Antibody Fv substitutions against a TUDOR domain-containing protein

The target is the hypervirulence associated protein TUDOR domain-containing protein from leotiomyceta.

Target sequence: MPQYKEGQNVRYKPVGGPDSNTPESTGCIMSVLTEPGTQAGRNVDASESRPRYEIENQNTGKTTTIYEENILGTV

Starting Fv, numbered sequentially along each chain: VH: EVQLVESGGGLVKPGGSLKLSCAASGFPIHKFVMSWVRQSPEKRLEWVATIFKTGGYTYYPDSVKGRFTISRDNAKNTLYLQMSSLRSDDTAIYYCTRKLGNGLQLGYWGQGTILTVSS VL: DIVVTQSPKFMSTSAGDRVSITCKARQDVLFNFNWYQQKPGQSPKLLIYRVGNRYTGVPDRFTGSGSGTDFTLTISSVQSEDVADYFCQQWNNMRWTFGAGTKLELK

Folding the sequences together gives this model.
Amino acid sequence: MPQYKEGQNVRYKPVGGPDSNTPESTGCIMSVLTEPGTQAGRNVDASESRPRYEIENQNTGKTTTIYEENILGTV
Amino acid sequence: EVQLVESGGGLVKPGGSLKLSCAASGFPIHKFVMSWVRQSPEKRLEWVATIFKTGGYTYYPDSVKGRFTISRDNAKNTLYLQMSSLRSDDTAIYYCTRKLGNGLQLGYWGQGTILTVSS
Amino acid sequence: DIVVTQSPKFMSTSAGDRVSITCKARQDVLFNFNWYQQKPGQSPKLLIYRVGNRYTGVPDRFTGSGSGTDFTLTISSVQSEDVADYFCQQWNNMRWTFGAGTKLELK
Repeated sequence: MPQYKEGQNVRYKPVGGPDSNTPESTGCIMSVLTEPGTQAGRNVDASESRPRYEIENQNTGKTTTIYEENILGTV
Repeated sequence: EVQLVESGGGLVKPGGSLKLSCAASGFPIHKFVMSWVRQSPEKRLEWVATIFKTGGYTYYPDSVKGRFTISRDNAKNTLYLQMSSLRSDDTAIYYCTRKLGNGLQLGYWGQGTILTVSS
Repeated sequence: DIVVTQSPKFMSTSAGDRVSITCKARQDVLFNFNWYQQKPGQSPKLLIYRVGNRYTGVPDRFTGSGSGTDFTLTISSVQSEDVADYFCQQWNNMRWTFGAGTKLELK
């Protein structure tokens, strides 16, 4: 079951794991997948137990796709 | 080319209901964030509803929450705004809008449809 | 909701003048700040997005600047076709709020 929904602002790490040295980013969730599909122009895997999020960066407008563990919380 | 055409505006008494439509062409509406924005006779702009992509999550300001419902029909490529418990301060031009892909800014606007709420 | 205060409400100027319109948000809105132009009888049109980026077709006499809470739209040399209402707009945490607008007229 996804913890986050479309339209929420979140803190996230766009690359690396949640404990990596990658700087935090803030963005808005544009879509949530719970089955395989397309996000950010890529084919991605997803499930109810491992949902995947398309996030648009608030500073740059760049879109990426990540698993829920890379989302650090709502803003 | 992207086009948004609103319809369904009119004169309604306070407490009444009305449903606005926005016919979209040039893009599938379920793949974009869509909003309704209204403009009062004093020219003030106010956001009143947003619907997100395929998940269809909806958001409203407190001024209309519980009275207005945004929805869509993907087969007809049409966005709706169901309004109830209308008040005189809901009088406005209602615009259908679509978000651009580089932020939550409103890049496409329809021509608007006029709602007048008057006794 | 984040209140956005826009000034001035009215501006009467001469062609060729440099003018500035300001908006203040009560809270930091980062880069989620846009400007719209509305000519008489028309719908609003996006002018500037994410503070300083001109939308397609917008002349480079329009410049957006600012950060955090204070934002400015500058027109370096006003033309007759710039007679319009101008609105700033922020979005943060699914809250879109607009400034009250500035009416630009030529003398």

All structures and binding outcomes described here are predicted by computation, and none comes from an experiment.

Step 1 combines VH Y57T/N102V with VL F31K. VH Y57 lies against target K5 and E6, VH N102 grazes target E56 and G61, and VL F31 rests on target N59. By the score the variant is about level with the starting design, which remains the baseline. VH T57 hydrogen-bonds to target E6 and VH V102 meets target G61, while VL K31 hardly reaches target N59 and VH F52 leaves target C28. The gains and losses may cancel.

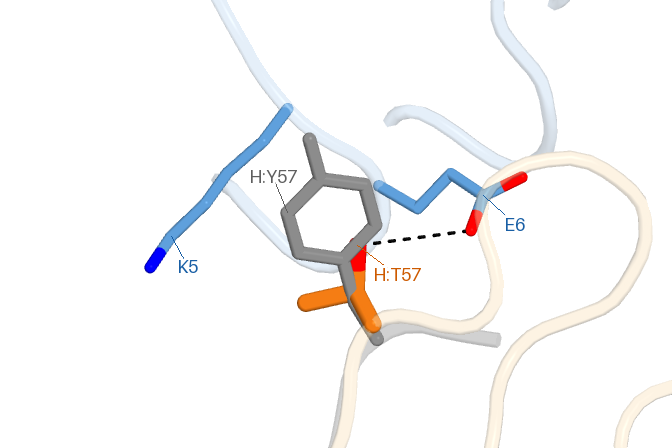
VH Y57T near target K5 and E6, with the old side chain gray, the new one orange and target residues blue. Here and below, any dashes link polar atoms that lie close in one sampled model; the text goes by what most predictions agree on, which may be fewer bonds.

Step 2 is VH F52L/G101L/G103E. VH F52 sits against target E6, G7, C28 and M30, while target E56 is brushed by VH G101 and hydrogen-bonded by the VH G103 backbone. The result is far inferior by the score. No reliable complex is predicted, so there are no new contacts to read. Losing the aromatic ring, restricting a glycine-rich loop and placing an acid near target E56 could each contribute.

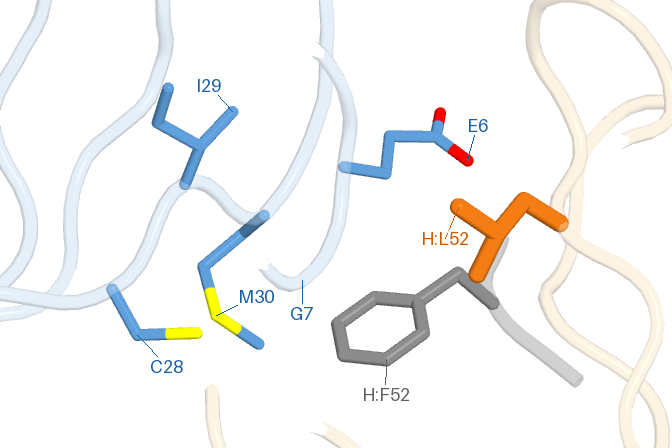
VH F52L with target E6, G7, C28, I29 and M30.

Step 3 joins VH G101N/N102R to VL R50T. Both VH residues only skim the target around E56, whereas VL R50 leans on target T60. By the score, this design is inferior to the baseline. The new VH side chains still make only glancing contact, and VL T50 just reaches target N59. Threonine may be too short to replace the arginine's packing.

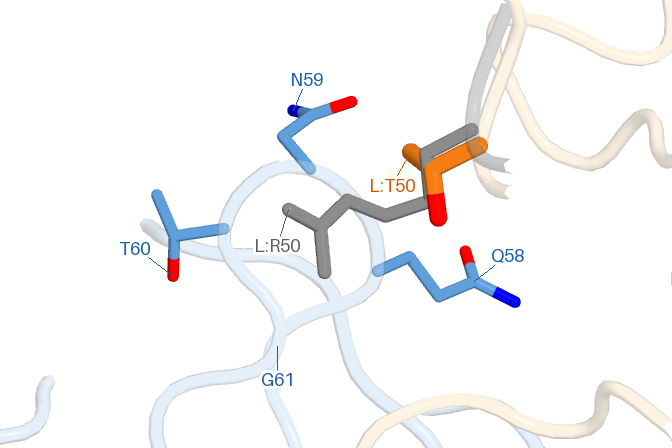
VL R50T beside target Q58, N59, T60 and G61.

Step 4 is VL F31K/W91F. VL F31 in CDR-L1 rests on target N59, and VL W91 in CDR-L3 has no lasting contact with the target. The pair is superior by the score and becomes the baseline. Neither new residue holds a target contact. VL M94 shifts from target G7 to C28, VL N93 trades its hydrogen bond to target N9 for packing, and VH G103 loses its bond to target E56. These contacts do not explain the gain.

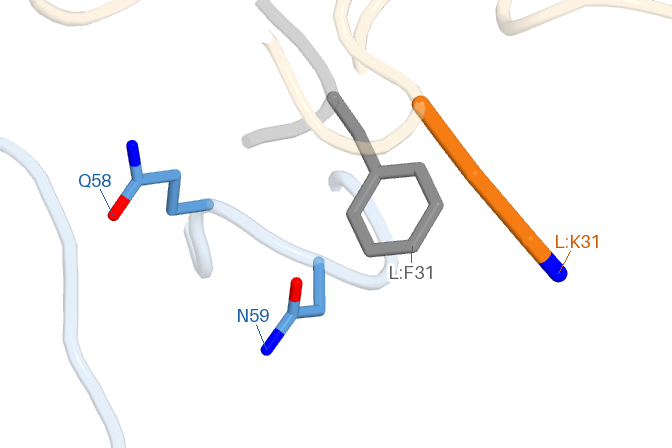
VL F31K with target Q58 and N59.

Step 5 brings VH Y57T/N102V/L104I and VL N32S. In the baseline, VH Y57 covers target K5 and E6, VH N102 bonds backbone to backbone with target G61, VH L104 has no persistent target contact, and VL N32 grazes target Q58. This variant is superior by the score, and all four substitutions carry forward.

VH T57 hydrogen-bonds to target E6 through both backbone and side chain, a small hydroxyl being a natural partner for a carboxylate. The other new residues touch the target lightly at most. VH G103 regains its bond to target E56, VH K99 settles against target M30, and the VL N92 backbone bonds to target N9, although packing at target C28 and N9 is lost. The added hydrogen bonds may help, but VH Y57T/N102V also features in the neutral step 1, so the accompanying substitutions probably matter.

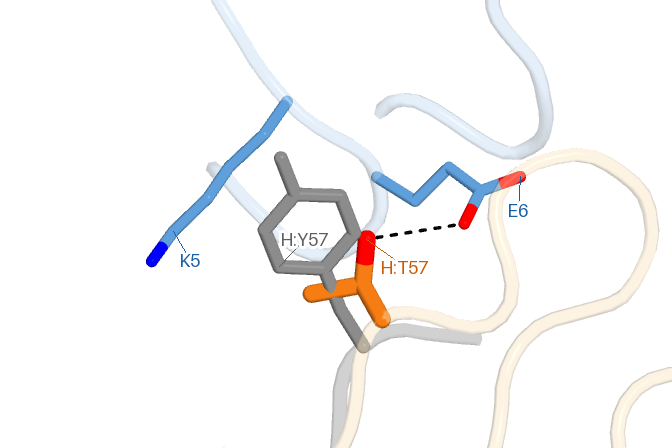
VH Y57T beside target K5 and E6.

Step 6 changes neighbours in CDR-H2 with VH G56Y/T57G. Both old residues hydrogen-bond to target E6. The design is inferior by the score. The replacements only brush E6, and VH G55 loses its bond there too. New packing by VH K53 on target S31 and VH T54 on target E6 apparently fails to make up for the disrupted bonding around the glutamate.

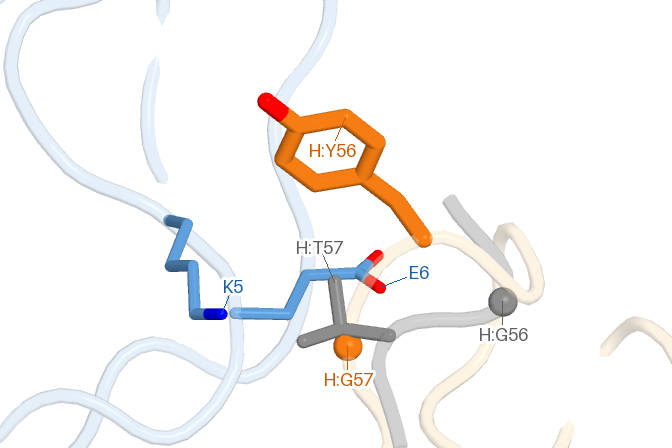
VH G56Y/T57G with target K5 and E6.

Step 7 is VH K53N/K99Y/Q105K. VH K53 and K99 both lie against target M30 and form salt bridges with target E54 and E56, respectively, while VH Q105 skims E56. By the score the outcome is inferior. VH Y99 keeps contact with target M30 and hydrogen-bonds to E56, and VH K105 takes over that salt bridge, but VH N53 makes only faint contacts. Leaving target E54 without its positive partner is a plausible cost.

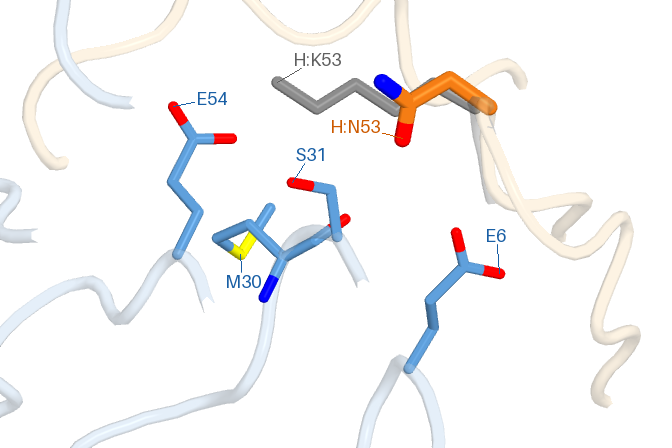
VH K53N among target E6, M30, S31 and E54.

Step 8 pairs VH T54S/V102W with VL N92S. VH T54 bonds through its backbone to target E6 and rests on S31, VH V102 grazes target E56 and G61, and VL N92 hydrogen-bonds to target N9 and Q58. Superior by the score, this design becomes the baseline.

VH W102 lies over target G61 and K62, and its backbone bonds to target E56 and G61. VH S54 adds a side-chain bond to target E6, though the backbone bonds from VH G55, G56 and T57 disappear. VL S92 retains the backbone bonds to target N9 and Q58. A broad indole suits the exposed backbone of a glycine and the aliphatic stem of a lysine, so it may steady CDR-H3, but its share of the gain is not isolated.

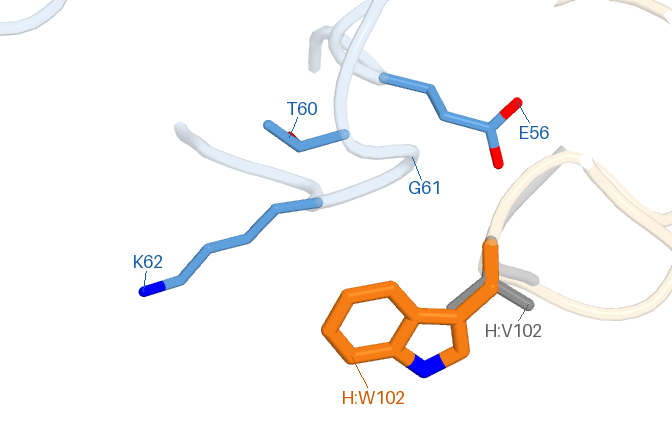
VH V102W with target E56, T60, G61 and K62.

Step 9 combines VH T57S/K99F/W102R and VL S32G. VH T57 bonds to target E6, VH K99 engages target M30 and E56, VH W102 covers target G61 and K62, and VL S32 brushes target Q58. The variant proves far inferior by the score. VH S57 still bonds to E6, but VH F99 and R102 scarcely meet the target, and VL G32 has no stable contact. VL R50 picks up a salt bridge with target E56 and drops its bond to the target N59 backbone. Weakened CDR-H3 contacts are the likely cause.

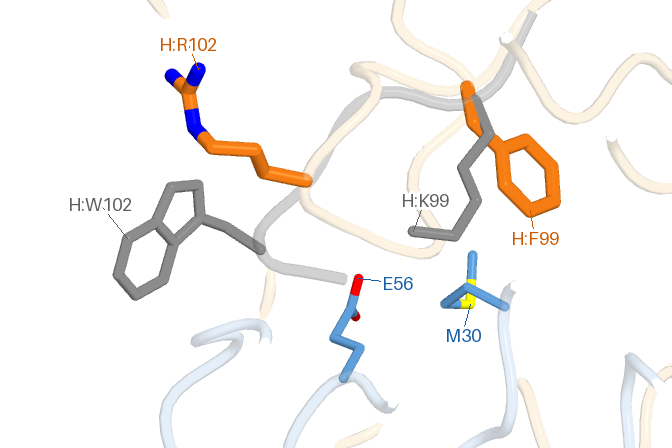
VH K99F/W102R near target M30 and E56, with the old binder laid onto the new pose.

Step 10 is VH F52T with VL N93Q. VH F52 lies across target E6, G7 and M30, and VL N93 lightly touches target N9. By the score this is far inferior to the baseline. The prediction settles on no dependable binding geometry. A small polar threonine probably cannot cover the surface under the phenyl ring.

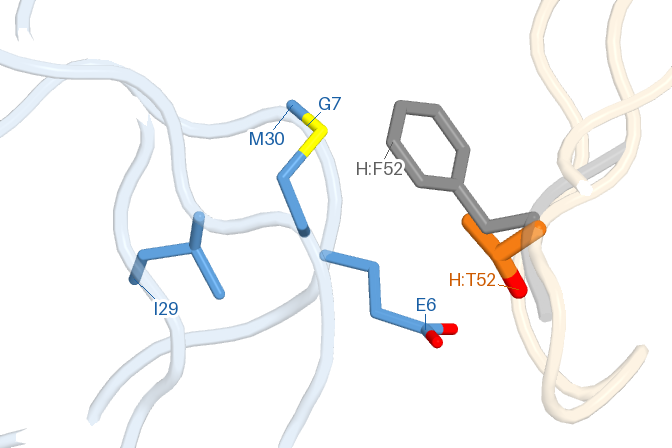
VH F52T near target E6, G7, I29 and M30, with the variant laid onto the earlier design's pose.

Step 11 combines VH F52V with VL S32K/R50L. Besides the VH F52 ring, this replaces VL S32, which grazes target Q58, and VL R50, which bonds to the target N59 backbone and rests on T60 and G61. It too is far inferior by the score, with no trustworthy model of the complex. Every variant lacking VH F52 shares this result, which suggests that the ring matters, although each carries other substitutions.

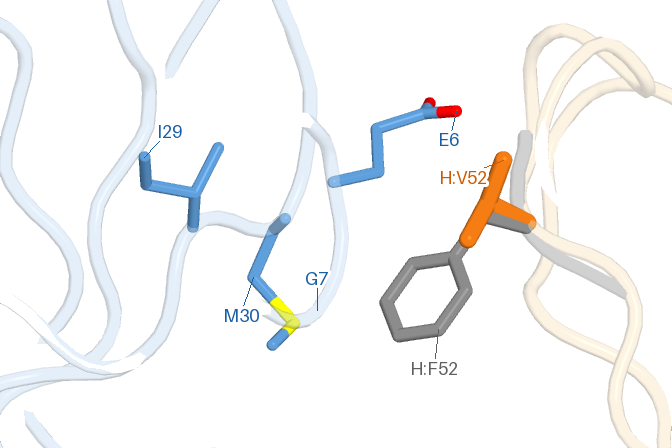
VH F52V near target E6, G7, I29 and M30, with the variant placed on the earlier design's pose.

Step 12 is VH P28T/K99W/W102V with VL L30G. VH P28 has no regular target contact, VH K99 pairs with target E56 and lies on M30, VH W102 covers target G61 and K62, and VL L30 rests on target Q58. The combination is far inferior by the score. VH W99 still meets M30 but cannot form the salt bridge, VH V102 only skims the surface, and VH T28 and VL G30 hold no contacts. New links to target E56 from VL R50 and the VH I104 backbone seem insufficient to compensate.

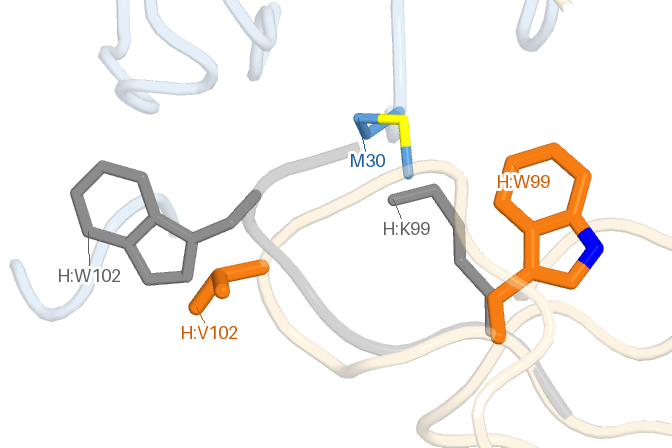
VH K99W/W102V near target M30, with the old binder laid onto the new pose.

Step 13 repeats VH P28T/K99W/W102V, now with VL M94G, which removes a side chain lying against target G7. Again the design is far inferior by the score. VH W99 meets target M30 and VH V102 meets target T63, but VL G94 loses contact and VH F52 comes away from M30. Since VL L30 is intact here, the shared VH substitutions look like the common problem.

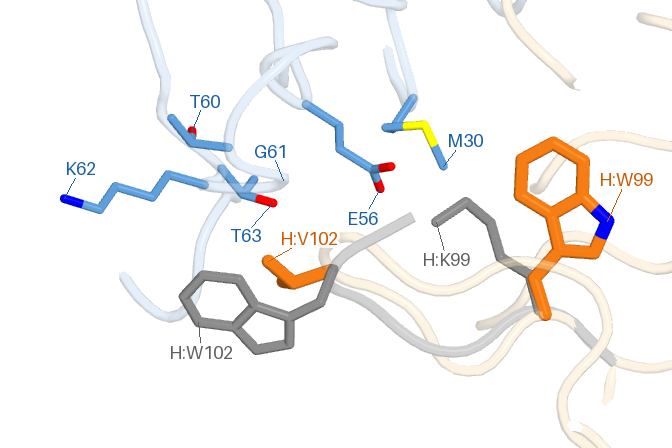
VH K99W/W102V with target M30, E56 and T60 through T63.

Step 14 is VH H30S/K99W/W102V, combining the same CDR-H3 changes with one at VH H30, which makes no sustained target contact. By the score, the result is far inferior. VH S30 stays uninvolved, VH W99 lies on target M30 without a salt bridge, and VH V102 makes only marginal contact. The recurring VH K99W/W102V pair is the likely cause. Valine at VH 102 is tolerated in step 5, which casts suspicion on losing the lysine, though neither substitution is tested alone.

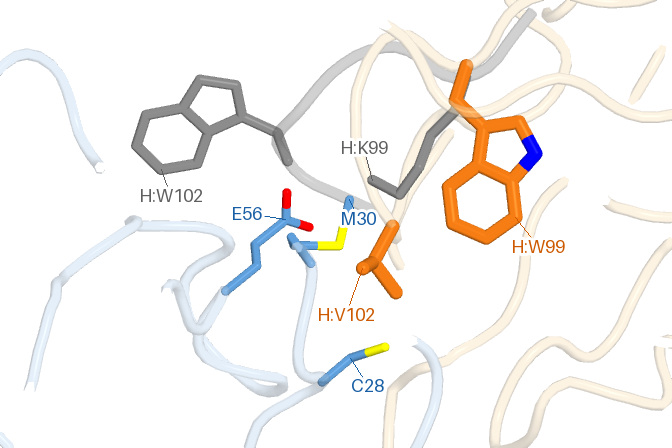
VH K99W/W102V near target C28, M30 and E56, with the old binder placed on the new pose.

Step 15 joins VH G103K to VL M94F. The VH G103 backbone bonds to target E56, and VL M94 rests on target G7. This variant is far inferior by the score. VL F94 keeps the G7 contact, but VH K103 holds none, and VH W102 loses its backbone bond to target G61. Glycine may permit a loop shape that lysine disturbs, despite a charge that would seem to suit E56.

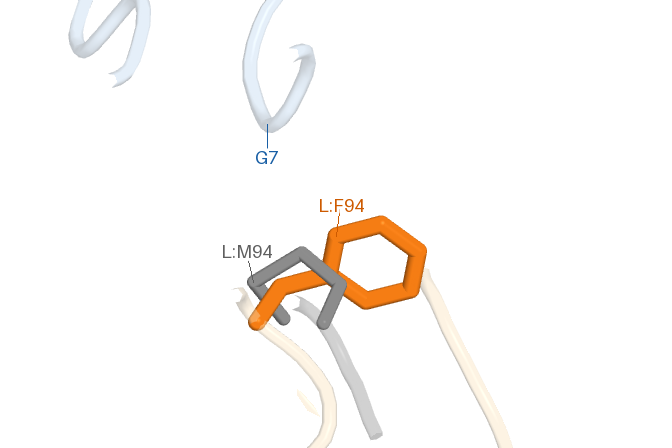
VL M94F beside target G7.

The best design is the one from step 8, far superior to the start by the score and with a confidently predicted interface. It carries VH T54S/Y57T/N102W/L104I and VL F31K/N32S/W91F/N92S.

Final sequence: VH: EVQLVESGGGLVKPGGSLKLSCAASGFPIHKFVMSWVRQSPEKRLEWVATIFKSGGTTYYPDSVKGRFTISRDNAKNTLYLQMSSLRSDDTAIYYCTRKLGWGIQLGYWGQGTILTVSS VL: DIVVTQSPKFMSTSAGDRVSITCKARQDVLKSFNWYQQKPGQSPKLLIYRVGNRYTGVPDRFTGSGSGTDFTLTISSVQSEDVADYFCQQFSNMRWTFGAGTKLELK

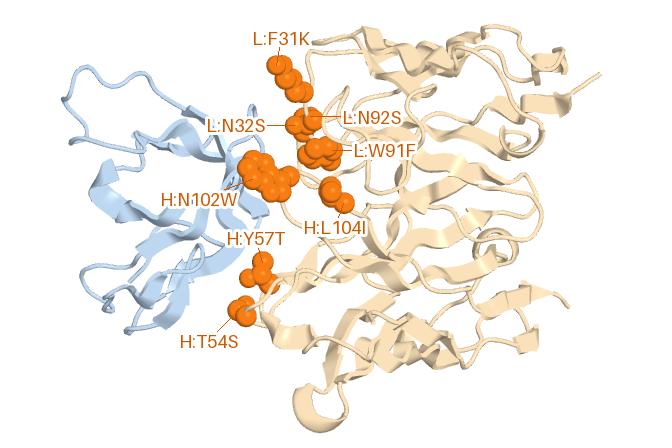
The whole final complex, with the target pale blue, the binder pale orange and side chains that differ from the start as orange spheres.

The predictions favor an interface carried mainly by CDR-H2 and CDR-H3, though each preference is inferred from grouped substitutions. In CDR-H2, they favor an aromatic VH F52 over target E6, G7 and M30, small hydroxyl side chains at VH 54 and 57 bonding to E6, and VH Y59 reaching its backbone. Lysines at VH 53 and 99 complement target E54 and E56. Tryptophan at VH 102 covers target G61 and K62, while glycine at VH 103 offers its backbone to E56. VL L30, R50, S92 and M94 add support along target Q58 through G61, N9 and G7.

The predictions disfavor shrinking VH F52, exchanging the salt-bridging lysines for neutral or aromatic residues, and putting large side chains in place of VH G56, G101 or G103. Variants that give up VH W102 or VL R50 also fare poorly. Positive charge appears useful where it reaches a target glutamate, but simply adding it to CDR-H3 brings no predicted gain in binding.